Scientist: The target is a plasmid stabilization protein from Sphingomonadales: MGYRIVVTPEARDQLDAIYDYIAYAATPDIARQFTDGIVDRLAMLTDYPRTGSPRHDLRPGLRTLAYRRRVTIAFMVEEAAVVVIGFYYGGQDFETMLRDEQS

The starting minibinder is: SKNEVLRYLEEGLSNPGEAGKIFSKANSALQRIAARAGKEGKKRLAKFLHRVDARLAKAEVRARKKGQKSLAHAIKKLRIQIQMLDERITR

Colleague: Every structure and every effect on binding discussed here is computed rather than measured.

Scientist: What happens when the binder takes S24Y and M84V together?

Colleague: The pair is predicted to weaken binding greatly. In the starting binder, M84 on helix 4 rests against target R12 and L15, while S24 on helix 2 only grazes target D36. The candidate has no reliable placement on the target. Valine may be too short to replace methionine, or tyrosine too bulky to replace serine, but their effects cannot be separated.

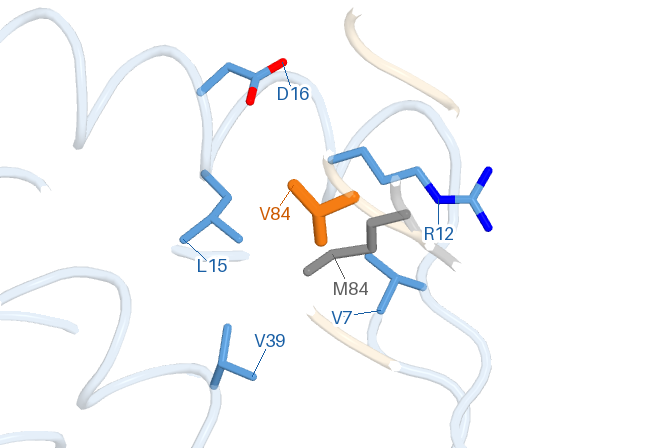
Binder mutation M84V is shown with the old side chain in gray, the new one in orange, and target residues including R12 and L15 in blue. Only one of the repeated predictions is pictured each time, with dashes for its possible hydrogen bonds; only those that persist from model to model count as bonds in the text.

Scientist: How about N27D with K77N?

Colleague: This is a far poorer predicted binder than the start. Binder K77, on helix 4, hydrogen bonds to the backbone of target D36 and lies against D36, V39 and D40. Binder N27, on helix 2, brushes the same D36. No dependable complex emerges. Removing a positive charge and adding a negative one near these aspartates could both contribute.

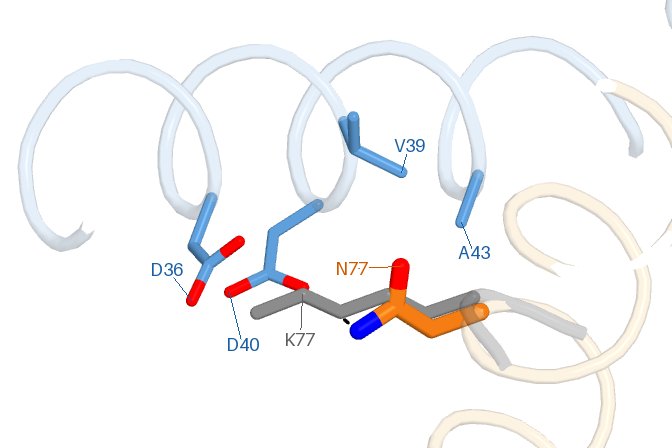
Binder mutation K77N is shown with target D36, V39, D40 and A43.

Scientist: What does E87Q do alone?

Colleague: It is predicted to be tolerated, with no real gain, so the start remains the running best. Binder E87 on helix 4 leans on target R12 and forms a salt bridge with it. Neutral glutamine only skims target V7 and R12, which suggests that this bridge contributes little.

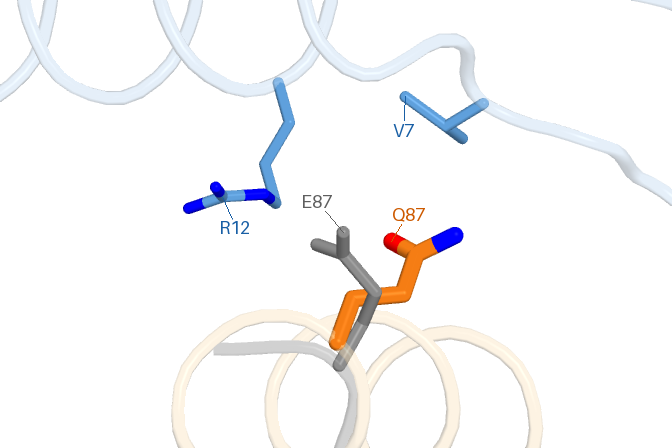
Binder mutation E87Q appears beside target V7 and R12.

Scientist: And R64K combined with Q83M?

Colleague: Together they are predicted to weaken binding. Binder R64 on helix 3 forms a salt bridge with target D47, and binder Q83 on helix 4 lightly touches the target strand at I5, V6 and V7. The candidate cannot be placed with confidence, and this pair alone does not show which mutation is responsible.

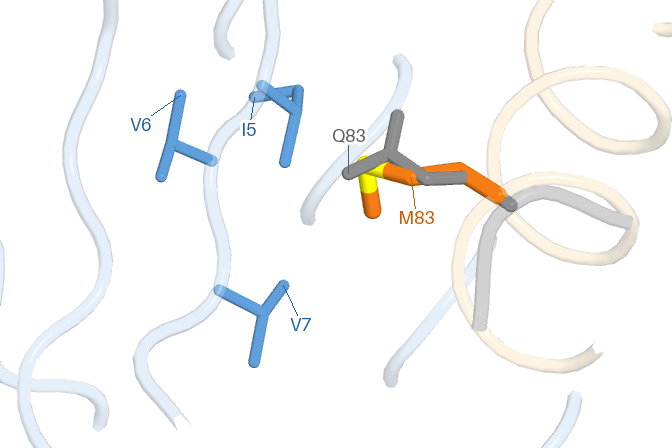
Binder mutation Q83M is drawn with target I5, V6 and V7.

Scientist: What if binder position 87 keeps its charge, with E87D?

Colleague: Predicted binding is essentially unchanged, and the mutation is not kept. The shorter aspartate gives up the salt bridge and scarcely reaches target R12. As with glutamine, the interaction appears dispensable.

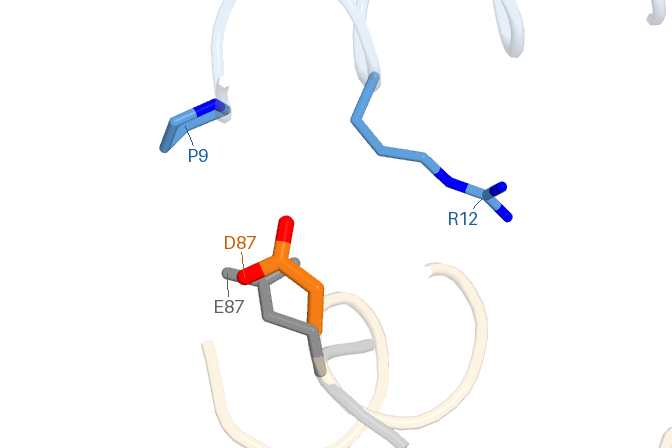
Binder mutation E87D is shown near target P9 and R12.

Scientist: How does M84Y fare?

Colleague: It is predicted to be severely damaging. Methionine's fit against target R12 and L15 gives way to an uncertain binding arrangement. Since this mutation stands alone, binder position 84 is evidently sensitive. Its site probably suits a flexible hydrophobic chain better than a broad, rigid ring.

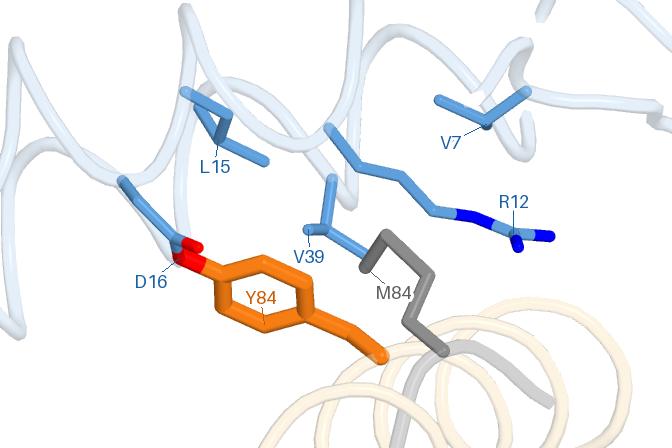
Binder mutation M84Y appears among target V7, R12, L15, D16 and V39.

Scientist: What about R64K by itself?

Colleague: This candidate is predicted to bind about as well as the start, which stays the running best. Lysine loses the salt bridge to target D47 and finds no lasting contact in its place. That points to Q83M, alone or in combination, as the likely problem in the earlier pair.

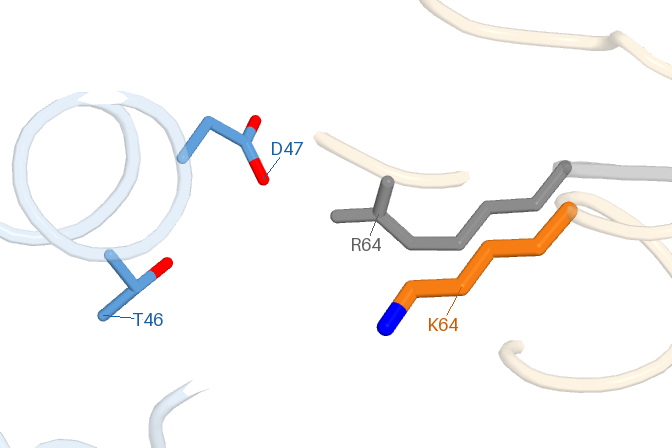
Binder mutation R64K is shown with target T46 and D47.

Scientist: And removing that charge with R64N?

Colleague: That is also predicted to be tolerated, and is not carried forward. Asparagine makes no stable target contact. Elsewhere, binder M84 picks up target V7, while binder K76 and E87 stop packing against target A43 and R12, respectively. The bridge to target D47 again seems optional.

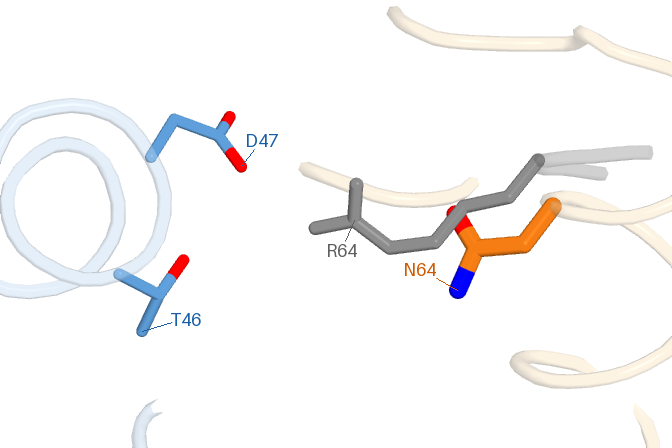
Binder mutation R64N is drawn beside target T46 and D47.

Scientist: What comes of reversing a charge with R91E?

Colleague: The reversal is predicted to strengthen binding, and this candidate becomes the running best. Binder R91, in the terminal loop, pairs with target D13 but sits close to the positive target R12. Glutamate forms a salt bridge with R12 instead, plausibly turning repulsion into attraction. Binder M84 also gains packing against target V7, while binder E87 loses its packing against target R12.

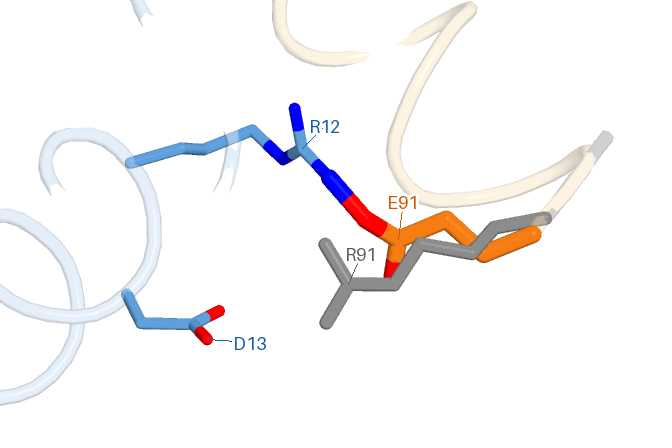
Binder mutation R91E appears with target R12 and D13.

Scientist: With E91 in the binder, what does K77D do?

Colleague: Predicted binding falls sharply. The lysine's hydrogen bond to the target D36 backbone and its packing along D36, V39 and D40 are replaced by no clear docking arrangement. Aspartate is much shorter and would probably be repelled by this acidic stretch of the target helix.

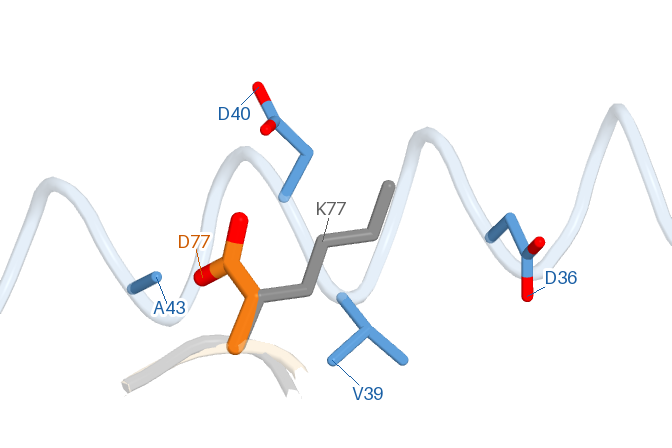
Binder mutation K77D is laid onto the earlier design's pose, with target D36, V39, D40 and A43.

Scientist: How do R64K and Q83M behave on this running best?

Colleague: They make a far poorer predicted binder, with no trustworthy placement. In the running best, binder R64 pairs with target D47, and binder Q83 hydrogen bonds to the backbone of target I5. Methionine cannot reproduce that bond. Given that R64K alone is tolerated in the starting design, losing the polar side chain at 83 is the likelier cause.

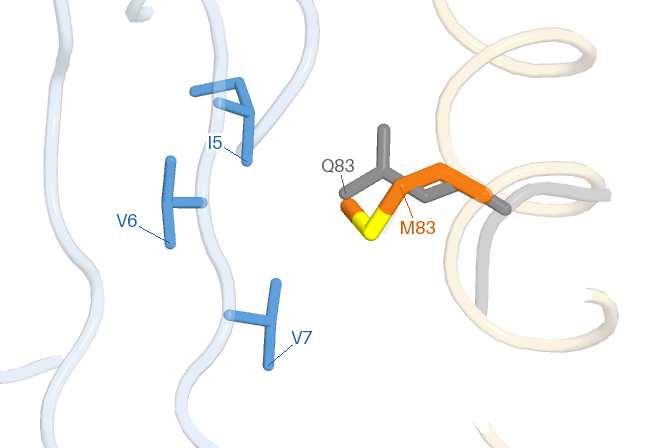
Binder mutation Q83M is shown alongside target I5, V6 and V7.

Scientist: What about K77E?

Colleague: It is predicted to be very damaging, and the complex is again poorly defined. Glutamate is longer than aspartate, but it still brings negative charge to where lysine meets target D36, V39 and D40. Both single mutations fit a preference for positive charge here, as does the pair containing K77N.

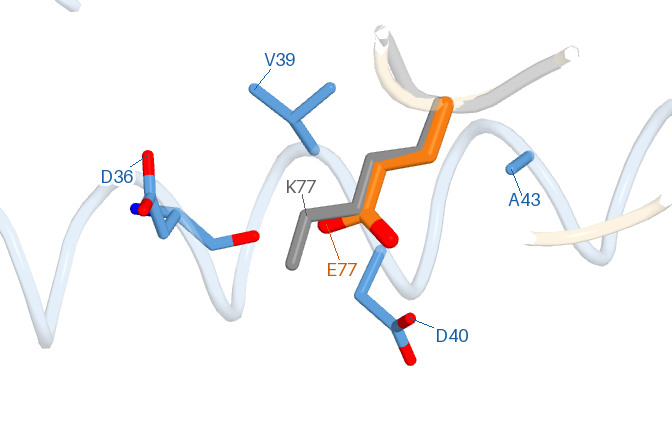
Binder mutation K77E is overlaid on the earlier design's pose, beside target D36, V39, D40 and A43.

Scientist: And E91Y, at the binder's tail?

Colleague: Tyrosine there is predicted to weaken binding greatly. It cannot make glutamate's salt bridge to target R12, and no convincing bound structure results. Both arginine and glutamate find a charged partner from this position, so an ionic contact may matter, though the contacts do not fully explain so large a drop.

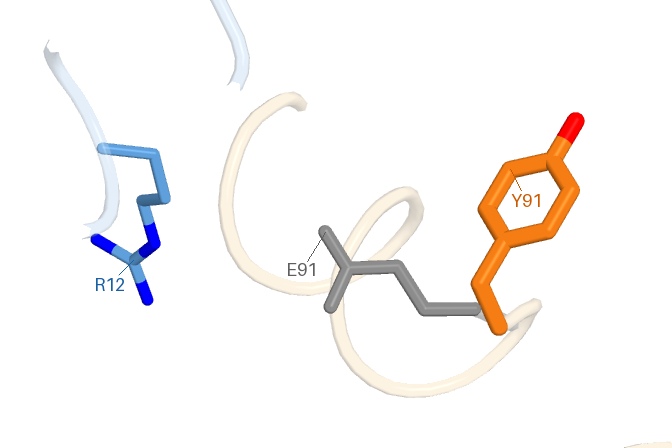
Binder mutation E91Y is drawn with target R12.

Scientist: What happens with K76V and R88K?

Colleague: This is a far better predicted binder, and both mutations, on helix 4, join the running best. Binder V76 keeps lysine's packing against target A43 and T46 but drops its hydrogen bond to T46. Binder K88 preserves arginine's salt bridge with target D16.

Elsewhere, binder R64 gains a hydrogen bond to target T46, and binder K77 trades its backbone hydrogen bond to target D36 for a salt bridge. Binder S24 and Q83 lose hydrogen bonds to target D36 and the I5 backbone, respectively. Compact, nonpolar valine may suit the alanine and threonine surface, but neither mutation can be credited separately.

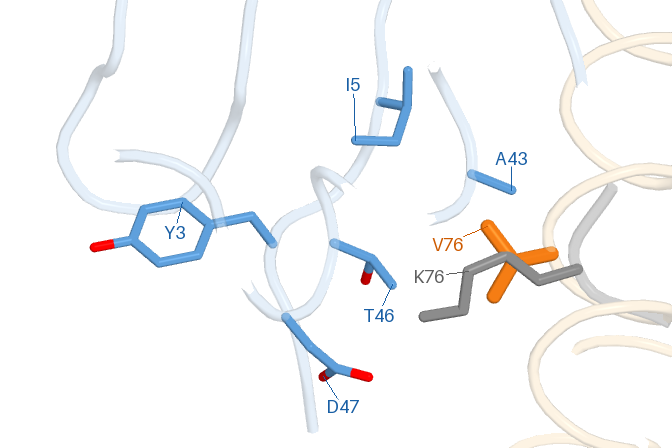
Binder mutation K76V appears with target residues including A43, T46 and D47.

Scientist: From there, how about I80Y with K88W?

Colleague: The combination is predicted to be highly damaging. Binder I80 on helix 4 nestles into a hydrophobic patch of target I5, V39, L42 and A43, while binder K88 pairs with target D16. The candidate's position on the target is unresolved. Tyrosine may overcrowd the patch, and tryptophan cannot form the salt bridge, so either could be at fault.

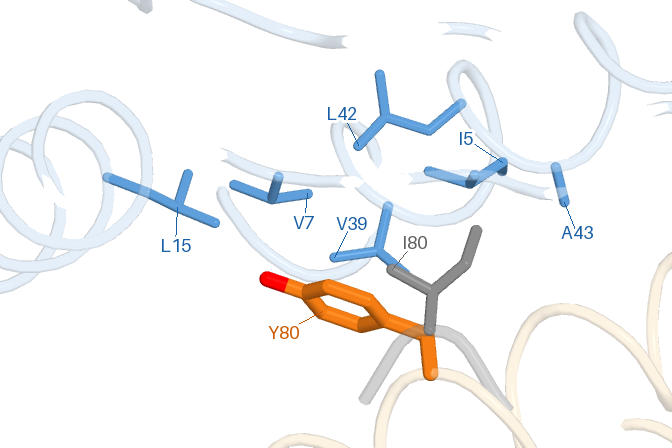
Binder mutation I80Y is shown among target residues including I5, V39, L42 and A43.

Scientist: What do S28D and Q81Y do together?

Colleague: They are predicted to be advantageous, and both are carried forward. Binder S28 on helix 2 has no consistent partner, whereas aspartate forms a salt bridge with target R32. On helix 4, binder Q81 only grazes target D36 and V39 by this stage, but tyrosine hydrogen bonds to D36 and rests against V39. Its ring and hydroxyl seem suited to that mixed nonpolar and polar surface, although the gain may come from either mutation or both.

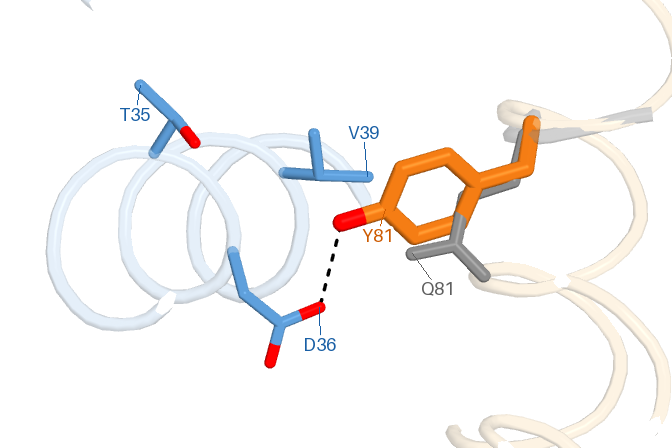
Binder mutation Q81Y is drawn with target T35, D36 and V39.

Scientist: And D53T with Q83E?

Colleague: Predicted binding holds about level, so the running best is unchanged. Binder position 53, on helix 3, makes no sustained target contact with either residue. Binder Q83 now lies against target V6 and hydrogen bonds to the V7 backbone, and glutamate exchanges those contacts for a salt bridge with target R4. One polar interaction may compensate for the other.

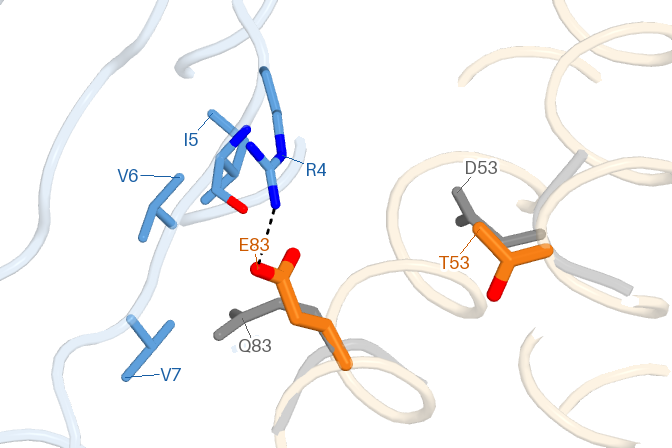
Binder mutations Q83E and D53T are shown with target R4, I5, V6 and V7.

Scientist: How does Q83I compare?

Colleague: It gives a much poorer predicted binder. Isoleucine loses glutamine's packing against target V6 and its hydrogen bond to the V7 backbone, leaving only a glancing contact with target I5. Taken with the methionine and glutamate candidates, this suggests that the target strand needs a polar partner with enough reach.

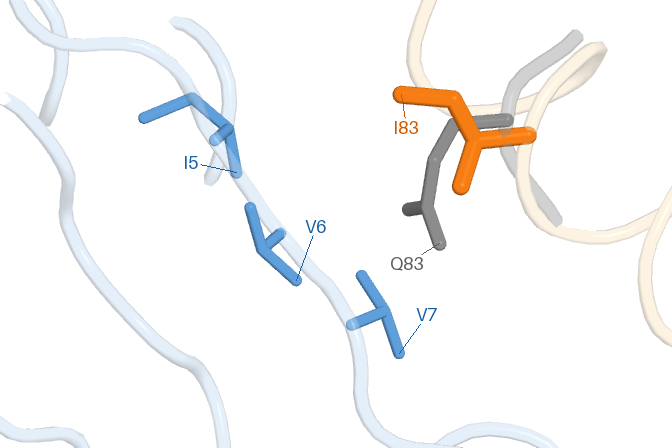
Binder mutation Q83I appears next to target I5, V6 and V7.

Scientist: Which design is best overall?

Colleague: The one carrying S28D, K76V, Q81Y, R88K and R91E. It is a far better predicted binder than the start, and its interface is confidently modelled.

Its sequence is: SKNEVLRYLEEGLSNPGEAGKIFSKANDALQRIAARAGKEGKKRLAKFLHRVDARLAKAEVRARKKGQKSLAHAIVKLRIYIQMLDEKITE

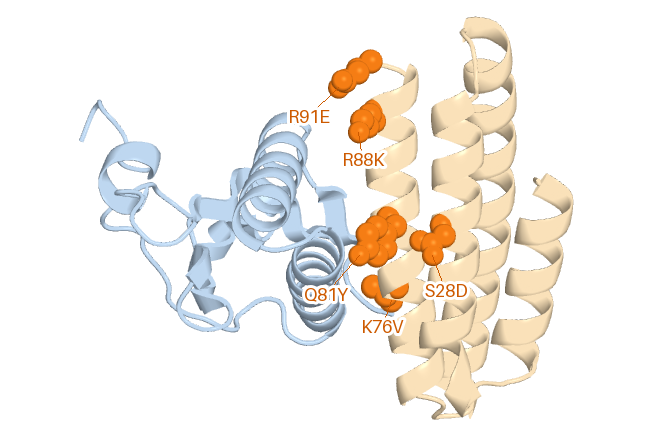
The whole final complex is shown with the target in pale blue, the binder in pale orange, and side chains that differ from the start as orange spheres.

Scientist: What does this target want from a binder?

Colleague: The predictions favor an interface carried by binder helix 4, with moderately sized hydrophobic side chains at its center. Binder I80 covers target I5, V39, L42 and A43, binder M84 meets target V7, R12 and L15, and binder V76 rests on target A43 and T46. Binder Y81 and H73 combine packing with hydrogen bonds to target D36 and D40, respectively, though H73 is never varied.

Around that center, they favor complementary charges: positive at binder 77 for target D36 and D40 and at binder 88 for target D16, and negative at binder 91 for target R12 and at binder 28 for target R32. Binder 83 does best with glutamine or glutamate facing the target strand. The evidence for binder positions 28, 76, 80, 81 and 88 comes only from paired mutations, so those preferences are less certain.

The salt bridges from binder 64 and 87 appear expendable. What the predictions argue against is an acid at binder 77, a hydrophobic replacement at 83, and tyrosine at 84, at 91 and possibly at 80.